# Side-chain edits in a minibinder for a tail fiber assembly protein

Target, a tail fiber assembly protein: MKQIYKYDNEMNYVPYGNMIINDGDNIPEGYTDIPPVNPDGSGMYKPVFDKDKSVWRETATQEYIDSLQPPPPEPSELDILSEKVADIYYMIAIGG

Starting binder, 77 residues: DHVYLSRRELRRILRDLDKGMANMMVRYSKDGKMKIANMLAYIDGNDLYLFHAGYIFRVKSPDSILDAIKDAIAKVN

Predicted structure:
């Protein structure tokens, strides 16, 4: 069994589109068995597949990556509460 | 190092596993930086199979799917 990874018509990785196939099965169009990961094993943020070389390329800028992070805490009750709620959900999930 | 997985996302993962397999994108922090793990989960009998970074982790009769996910991330990173 192996995991295969989906890309769209623009060669962008499609999150949540991954499938499992048997090792002997043909890989469907729009999929690859190459994982979209950096050399350190972490997932790429904006993977673009190069079909000719069968490799994924990270195209995310640091600005894009920073835009995905929670905003820094500000002197605001709502911002502080939102951060504490996220921590509580994490603690609940690991307890689960 | 921390793994961020909300209760809503964990419930969605469990629902998808009941249907056969679950895709997930798990955010975690390492060395002060936010990272992601694109994972897939599958259950066969009592065993959980986690697919991460081209590796397969078999977890026999896991007590916690969340703990199994954390373990798979830590073993790659």
């Amino acid at each position: 069994m192996k995991q295969i990874y989906k890309y769209d018509n623009e060669m962008n990785y499609v999150p949540y589109g991954n499938m499992i196939i048997n090792d002997g099965d043909n890989i469907p169009e729009g999929y690859t068995d190459i994982p979209p990961v950096n050399p350190d094993g972490s997932g790429m943020y904006k993977p673009v597949f190069d079909k000719d070389k069968s490799v994924w390329r990270e195209t995310a800028t640091q600005e894009y990556i920073d835009s995905l992070q929670p905003p820094p805490p500000e002197p605001s009750e709502l911002d502080i509460l939102s951060e504490k709620v996220a921590d509580i959900y994490y603690m609940i999930a690991i307890g689960g | 190092d921390h793994v961020y997985l909300s209760r809503r996302e964990l419930r969605r993962i469990l629902r998808d596993l009941d249907k056969g397999m679950a895709n997930m994108m798990v955010r975690y922090s390492k060395d002060g930086k936010m990272k992601i793990a694109n994972m897939l989960a599958y259950i066969d009998g009592n065993d959980l199979y986690l697919f991460h970074a081209g590796y397969i982790f078999r977890v026999k009769s896991p007590d916690s799917i969340l703990d199994a996910i954390k373990d798979a991330i830590a073993k790659v990173n």

The starting design sets its strands against two stretches of the target. One is the N-terminal region, including Met1 to Gln3, Tyr16 and Asn18 to Ile20. The other is the loop from Asp40 to Tyr45. All structures and binding outcomes here are computational predictions, and none has been measured.

Each variant edits the parent sequence, meaning the best binder found up to that point.

## 1. A53M and L66P

Binder Ala53, in a loop, grazes target Pro35, Val37 and Gly41, while Leu66 in helix 2 has no consistent target contact. The pair is predicted to destabilize the complex severely. No reliable binding pose emerges. Methionine could crowd the loop, or proline could break the helix, but the two effects cannot be separated.

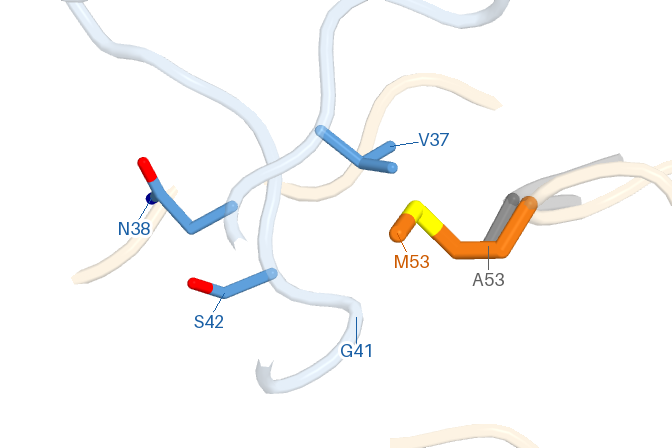
A53M near target Val37, Asn38, Gly41 and Ser42, with the old side chain gray, the new one orange and target residues blue. Throughout, dashed lines are the polar contacts of just the one model drawn; a bond that most other predictions lack is treated as absent in the text.

## 2. R7K and M21I

Arg7 in the binder's first helix makes no lasting target contact, and Met21 in strand 2 rests on target Met19 and Ile20. The calculation rates the variant about level with the parent sequence, which stays. Lys7 also makes no contact, and Ile21 only brushes target Asn18 and Ile20, suggesting that the methionine's packing is dispensable.

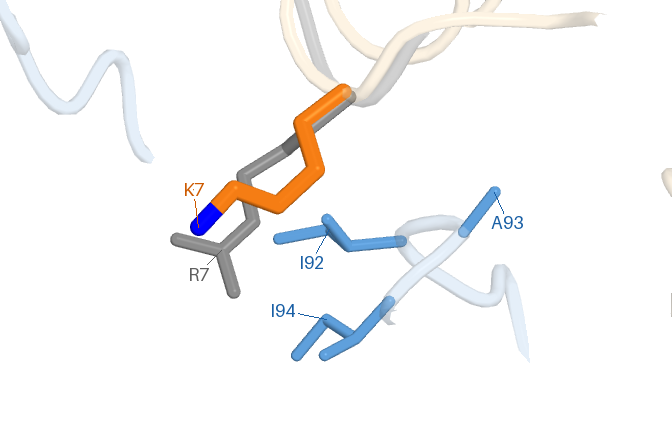
R7K with target Ile92, Ala93 and Ile94.

## 3. L10Y and L40E

Binder Leu10, in helix 1, does not engage the target. Leu40, in strand 3, nestles against target Gln3, Asn18, Met19 and Ile20. This variant is strongly disfavored by the calculation and has no dependable pose. Burying a carboxylate in a partly hydrophobic patch is a plausible cost, though Tyr10 could also disturb the fold.

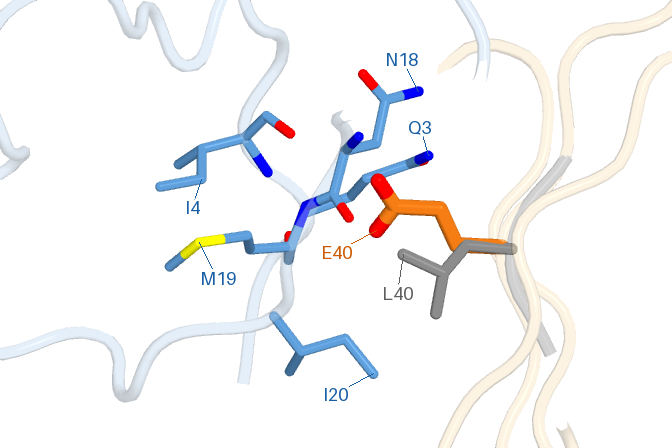
L40E with target Gln3, Asn18, Met19 and Ile20.

## 4. M39A and D67K

Met39 in the binder's third strand lightly touches target Gln3, and Asp67 in helix 2 has no regular partner on the target. The modelled interface deteriorates sharply, leaving no trustworthy pose. Such sparse contacts do not explain the loss, though shortening the methionine or reversing the charge might unsettle the binder itself.

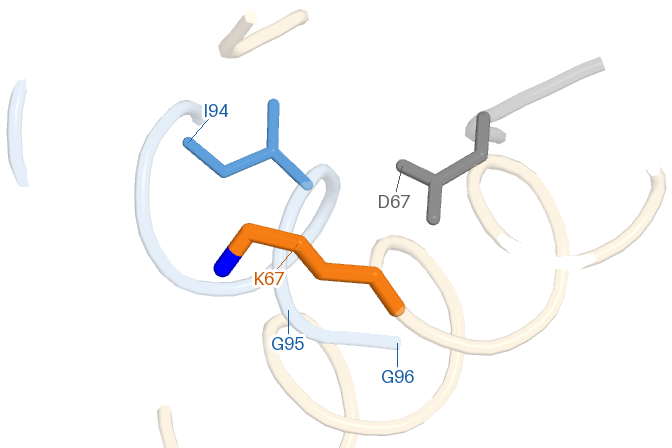
D67K with target Ile94, Gly95 and Gly96.

## 5. M34P

Binder Met34, in strand 3, hydrogen-bonds through its backbone to target Tyr45 and leans on Gln69. Proline here is predicted to stabilize the complex, and M34P enters the parent sequence.

Both contacts survive. Proline has no backbone NH to donate, but its carbonyl can still accept a hydrogen bond. Its ring may help by holding this part of the strand in a shape suited to the target loop.

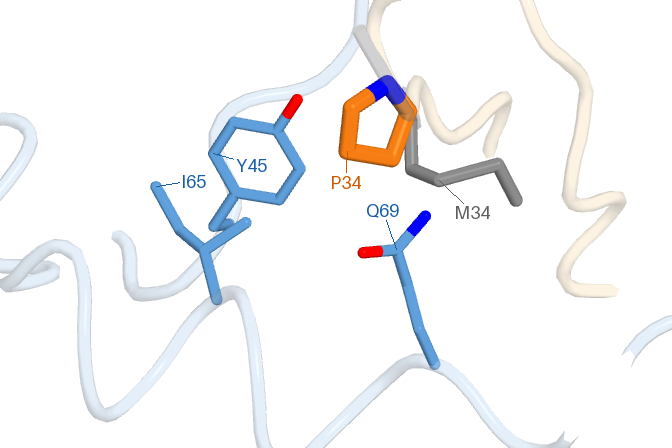
M34P with target Tyr45, Ile65 and Gln69.

## 6. I36V

Two residues along, binder Ile36 forms a backbone-to-backbone hydrogen bond with target Gly43 and lies against Gly43 and Tyr45. The valine variant is expected to be a weaker binder. It keeps the packing but loses the hydrogen bond, and a new contact between binder Tyr4 and target Pro70 does not compensate. Isoleucine's extra carbon may help seat the strand for backbone pairing.

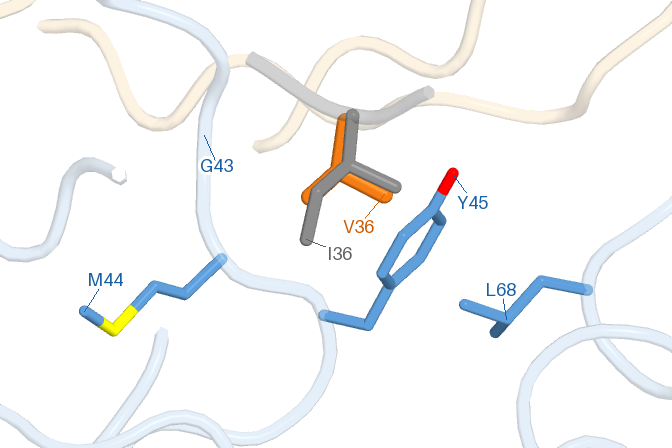
I36V with target Gly43, Met44 and Tyr45.

## 7. N38I and G54Y

Binder Asn38, in strand 3, sits against target Tyr13, and the loop residue Gly54 just reaches target Tyr5 and Pro35. Together the edits are heavily disfavored by the calculation. No convincing pose is found, and this variant alone cannot tell us whether the lost amide or the bulkier loop is responsible.

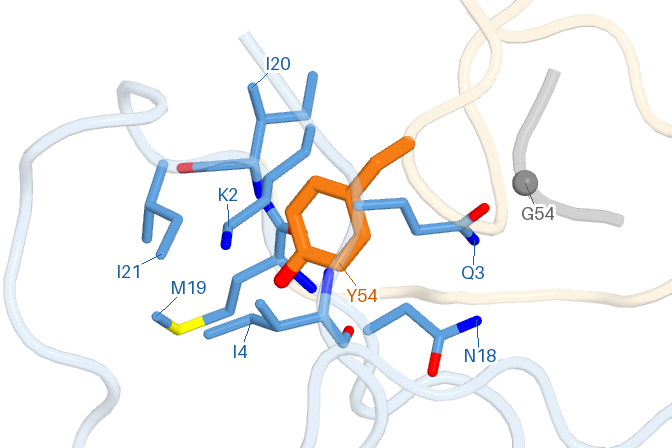
G54Y with target Lys2 to Ile4 and Asn18 to Ile21.

## 8. L5H and I65L

Neither binder Leu5, in a loop, nor Ile65, in helix 2, stays in contact with the target. The result is expected to be a far weaker binder, and its placement is uncertain. Interface contacts offer no explanation, although either edit could alter the binder's internal packing.

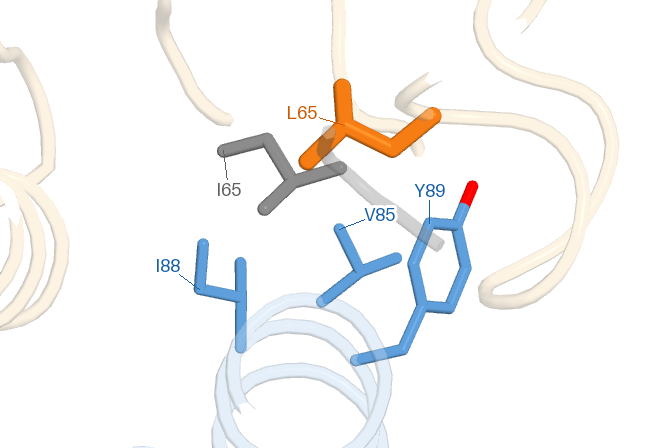
I65L with target Val85, Ile88 and Tyr89.

## 9. N23H and I56K

Binder Asn23, in strand 2, hydrogen-bonds to the backbone of target Tyr16 and Asn18 and presses against both. Ile56, in strand 5, skims target Met1. The modelled interface improves, and both edits are carried forward.

His23 keeps the two hydrogen bonds and the Tyr16 packing, while Lys56 still only skims Met1. The pose shifts, bringing binder Asp44 and Tyr49 onto target Met1. Binder Met25 lets go of target Pro15 and Tyr16, and binder Asn38 loosens from target Tyr13. Closer enclosure of the target's N-terminus may account for the gain, but neither edit can be credited alone.

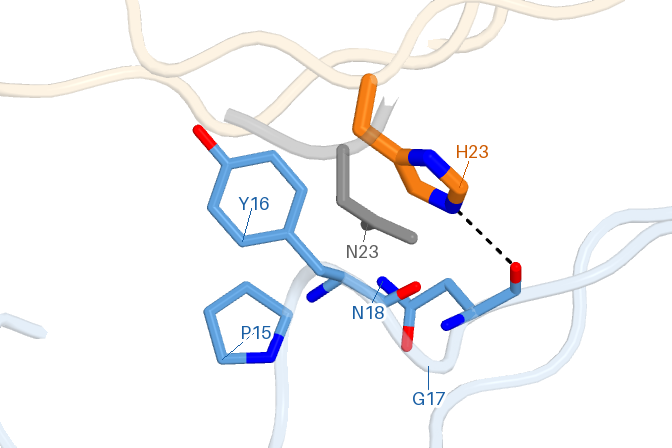
N23H with target Pro15, Tyr16, Gly17 and Asn18.

## 10. M24F

Met24 in the binder's second strand has no persistent target contact. The calculation favors phenylalanine, so M24F joins the parent sequence. The new ring makes no persistent contact either, yet the pose moves. The benefit is presumably indirect, perhaps through better support for the strand carrying binder His23.

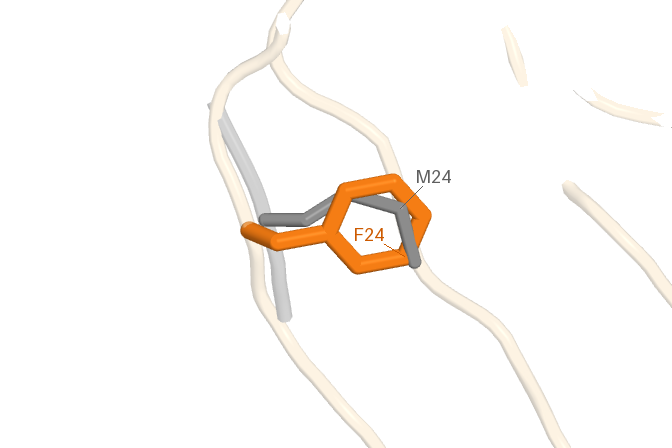
M24F, with no target residue close enough to draw.

## 11. G54Y

This time the only edit is at binder Gly54, which lies at the fringe of target Tyr5 and Pro35. Tyrosine is predicted to destabilize the complex greatly, and no reliable pose remains. Glycine takes little room and allows backbone angles that other residues resist, so the loop may need either property.

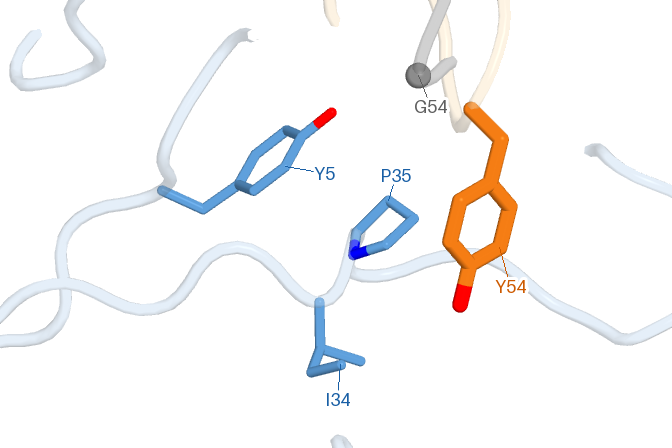
G54Y with target Tyr5, Ile34 and Pro35.

## 12. N38I and G54Y

The pair returns on the updated parent sequence, where binder Asn38 only grazes target Tyr13 and Pro15, and Gly54 grazes target Tyr5 and Pro35. The modelled interface deteriorates badly.

A shifted pose does form, with Ile38 against target Tyr13 and Gly43, and Tyr54 against target Pro35. However, binder Asp44 and Tyr49 both leave target Met1. The tyrosine can evidently be fitted in, but perhaps only at the expense of contacts elsewhere.

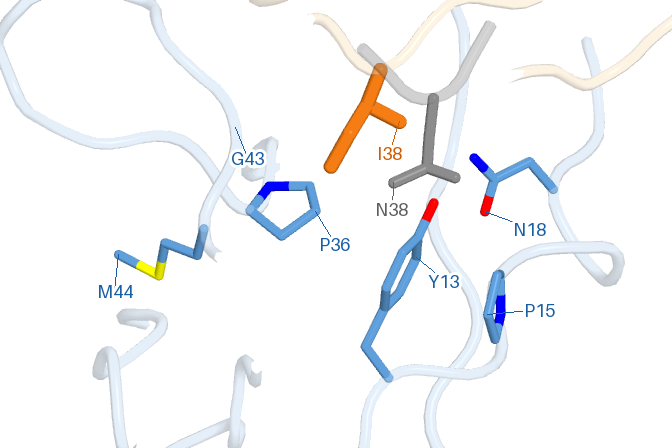
N38I with target Tyr13, Pro15, Gly43 and Met44.

## 13. N38I

Here binder Asn38, with its slight contacts to target Tyr13 and Pro15, is replaced alone. Predicted binding is essentially unchanged, and the edit is not kept. The pose adjusts and Ile38 settles against target Tyr13 and Gly43, apparently without net benefit. This points to G54Y as the main liability in the previous variant.

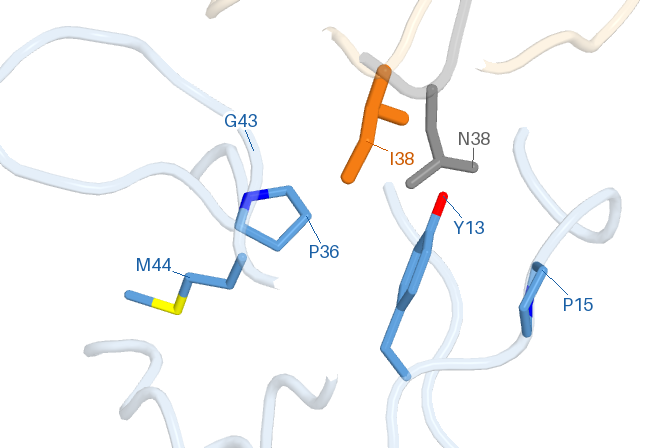
N38I with target Tyr13, Pro15, Pro36 and Gly43.

## 14. R7K and G54Y

Binder Arg7 has no stable target contact, and Gly54 borders target Tyr5 and Pro35. The calculation strongly disfavors the combination and finds no credible pose. G54Y does the same alone, so the conservative lysine edit evidently offers no rescue.

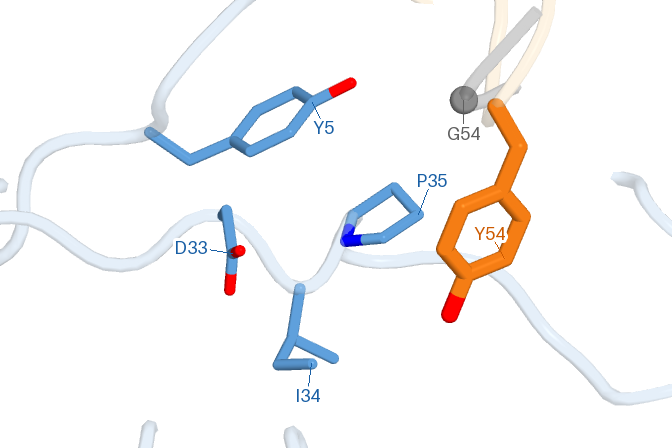
G54Y with target Tyr5, Asp33, Ile34 and Pro35.

## 15. K60E

Lys60 occupies a binder loop with no sustained target contact. Reversing its charge leaves the modelled interface about as good as before, and the parent sequence keeps lysine. The pose shifts, but Glu60 finds no partner, consistent with charge mattering little here.

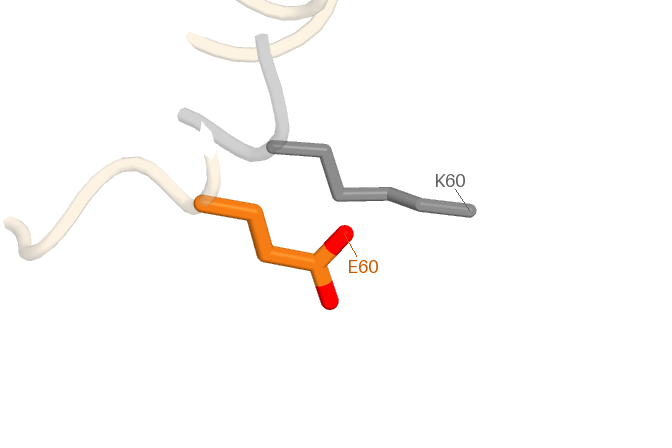
K60E, with no target residue near enough to show.

## 16. Y55R

Binder Tyr55, in strand 5, does not regularly touch the target. The arginine variant is expected to be a much weaker binder. Arg55 makes no contact either, but in the altered pose binder Tyr42 loses target Met1 and Ile20, and binder Asp44 loses Met1. The aromatic ring may brace the sheet that presents those side chains.

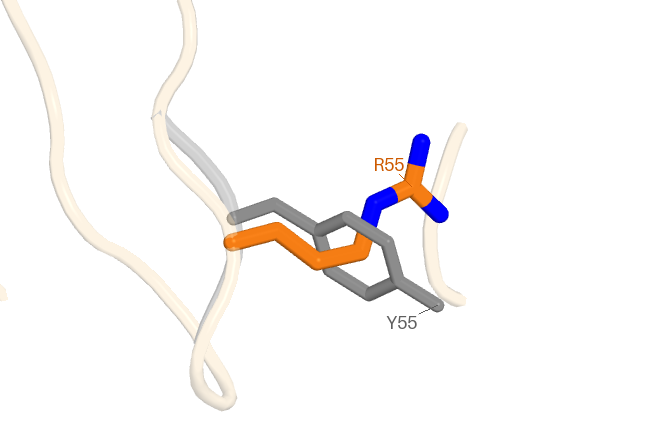
Y55R, with no target residue within drawing range.

## 17. Y28N

Tyr28 in the binder's second strand makes glancing contact with target Ser42. Asparagine is predicted to destabilize the complex drastically, with no dependable pose. So light a contact hardly explains this. Asparagine is smaller and less suited to strands, so the cost may lie in the fold.

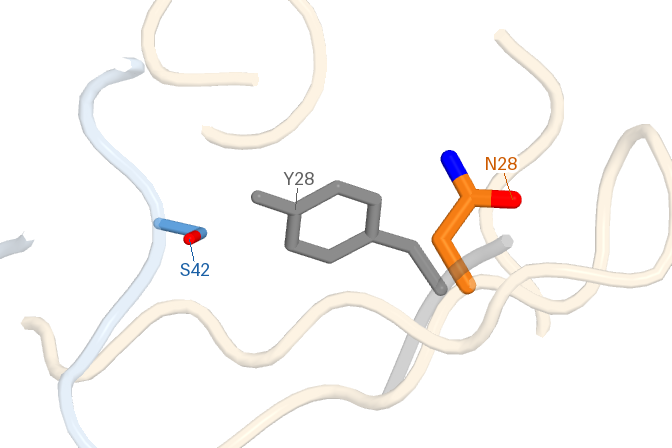
Y28N with target Ser42.

## 18. G54Y and K60E

Binder Gly54 lies lightly against target Tyr5 and Pro35, whereas Lys60 has no target partner. The pair is strongly disfavored by the calculation and yields no reliable pose. That matches the single edits, where K60E is roughly neutral and G54Y is very costly.

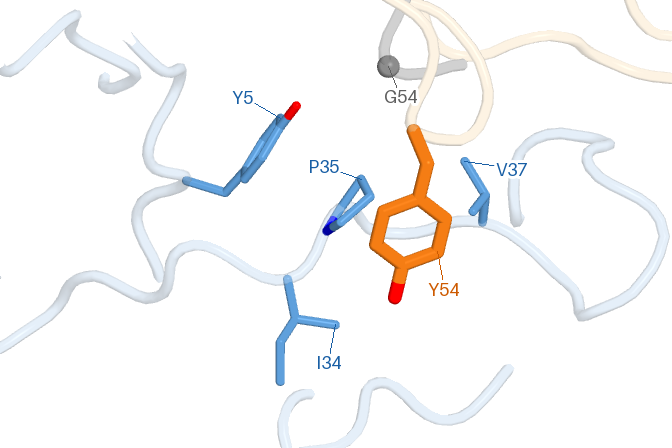
G54Y with target Tyr5, Ile34, Pro35 and Val37.

## 19. F51Y

Binder Phe51, in strand 4, fits against target Met1, Lys2, Gln3 and Ile20. With a hydroxyl added, the modelled interface deteriorates steeply. Tyr51 retains the last three contacts, but the pose shifts and both it and binder Tyr49 lose target Met1. The site may lack room or a hydrogen-bond partner for the hydroxyl.

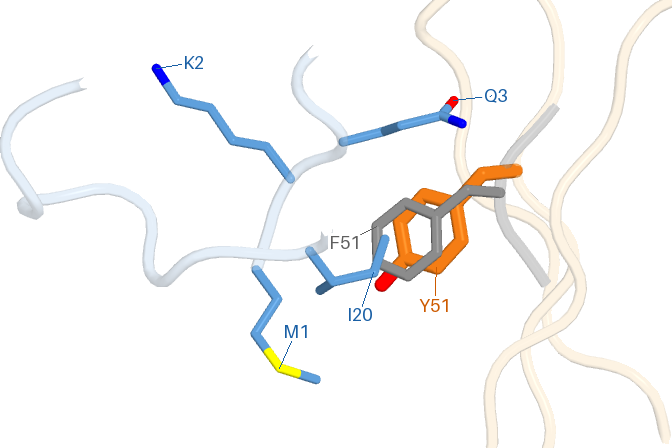
F51Y with target Met1, Lys2, Gln3 and Ile20.

## The best design and what the target wants

The best design is variant 10, which carries N23H, M24F, M34P and I56K: DHVYLSRRELRRILRDLDKGMAHFMVRYSKDGKPKIANMLAYIDGNDLYLFHAGYKFRVKSPDSILDAIKDAIAKVN

Its interface is confidently modelled, and it is expected to be a far stronger binder than the starting design.

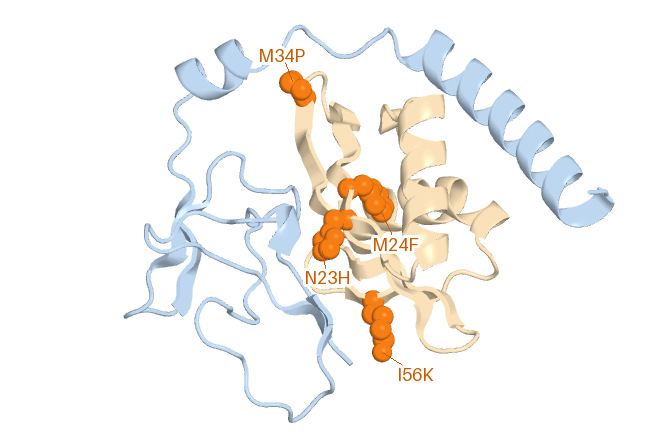
The final complex, with the target pale blue, the binder pale orange and side chains that differ from the start as orange spheres.

The predictions favor a largely hydrophobic and aromatic face against the target's N-terminal region. Binder Leu40 covers target Gln3, Asn18 and Ile20, and binder Tyr42 and Phe51 both meet target Met1 and Ile20. Binder Asp44 and Tyr49 complete the surroundings of Met1. Beside this patch, binder His23 supplies a polar side chain that hydrogen-bonds to the backbone of target Tyr16 and Asn18.

Along the target's loop, the calculation favors proline at binder position 34, bonded to target Tyr45, and isoleucine over valine at 36, paired with target Gly43. Between them, binder Lys35 forms a salt bridge with target Asp40. At the edges, binder Val76 touches target Gly41, binder Tyr4 meets target Pro73 and Leu78, and binder Leu66 meets target Ser82.

The predictions also favor keeping binder Phe24, Tyr28 and Tyr55, aromatic residues that seem to act indirectly, and Gly54 in its loop. They argue against tyrosine at 51 or 54 and, less certainly, a charge at 40 or proline in helix 2. Extra packing at binder position 38 brings no predicted gain, while shifts that loosen the hold on target Met1 repeatedly accompany large predicted losses.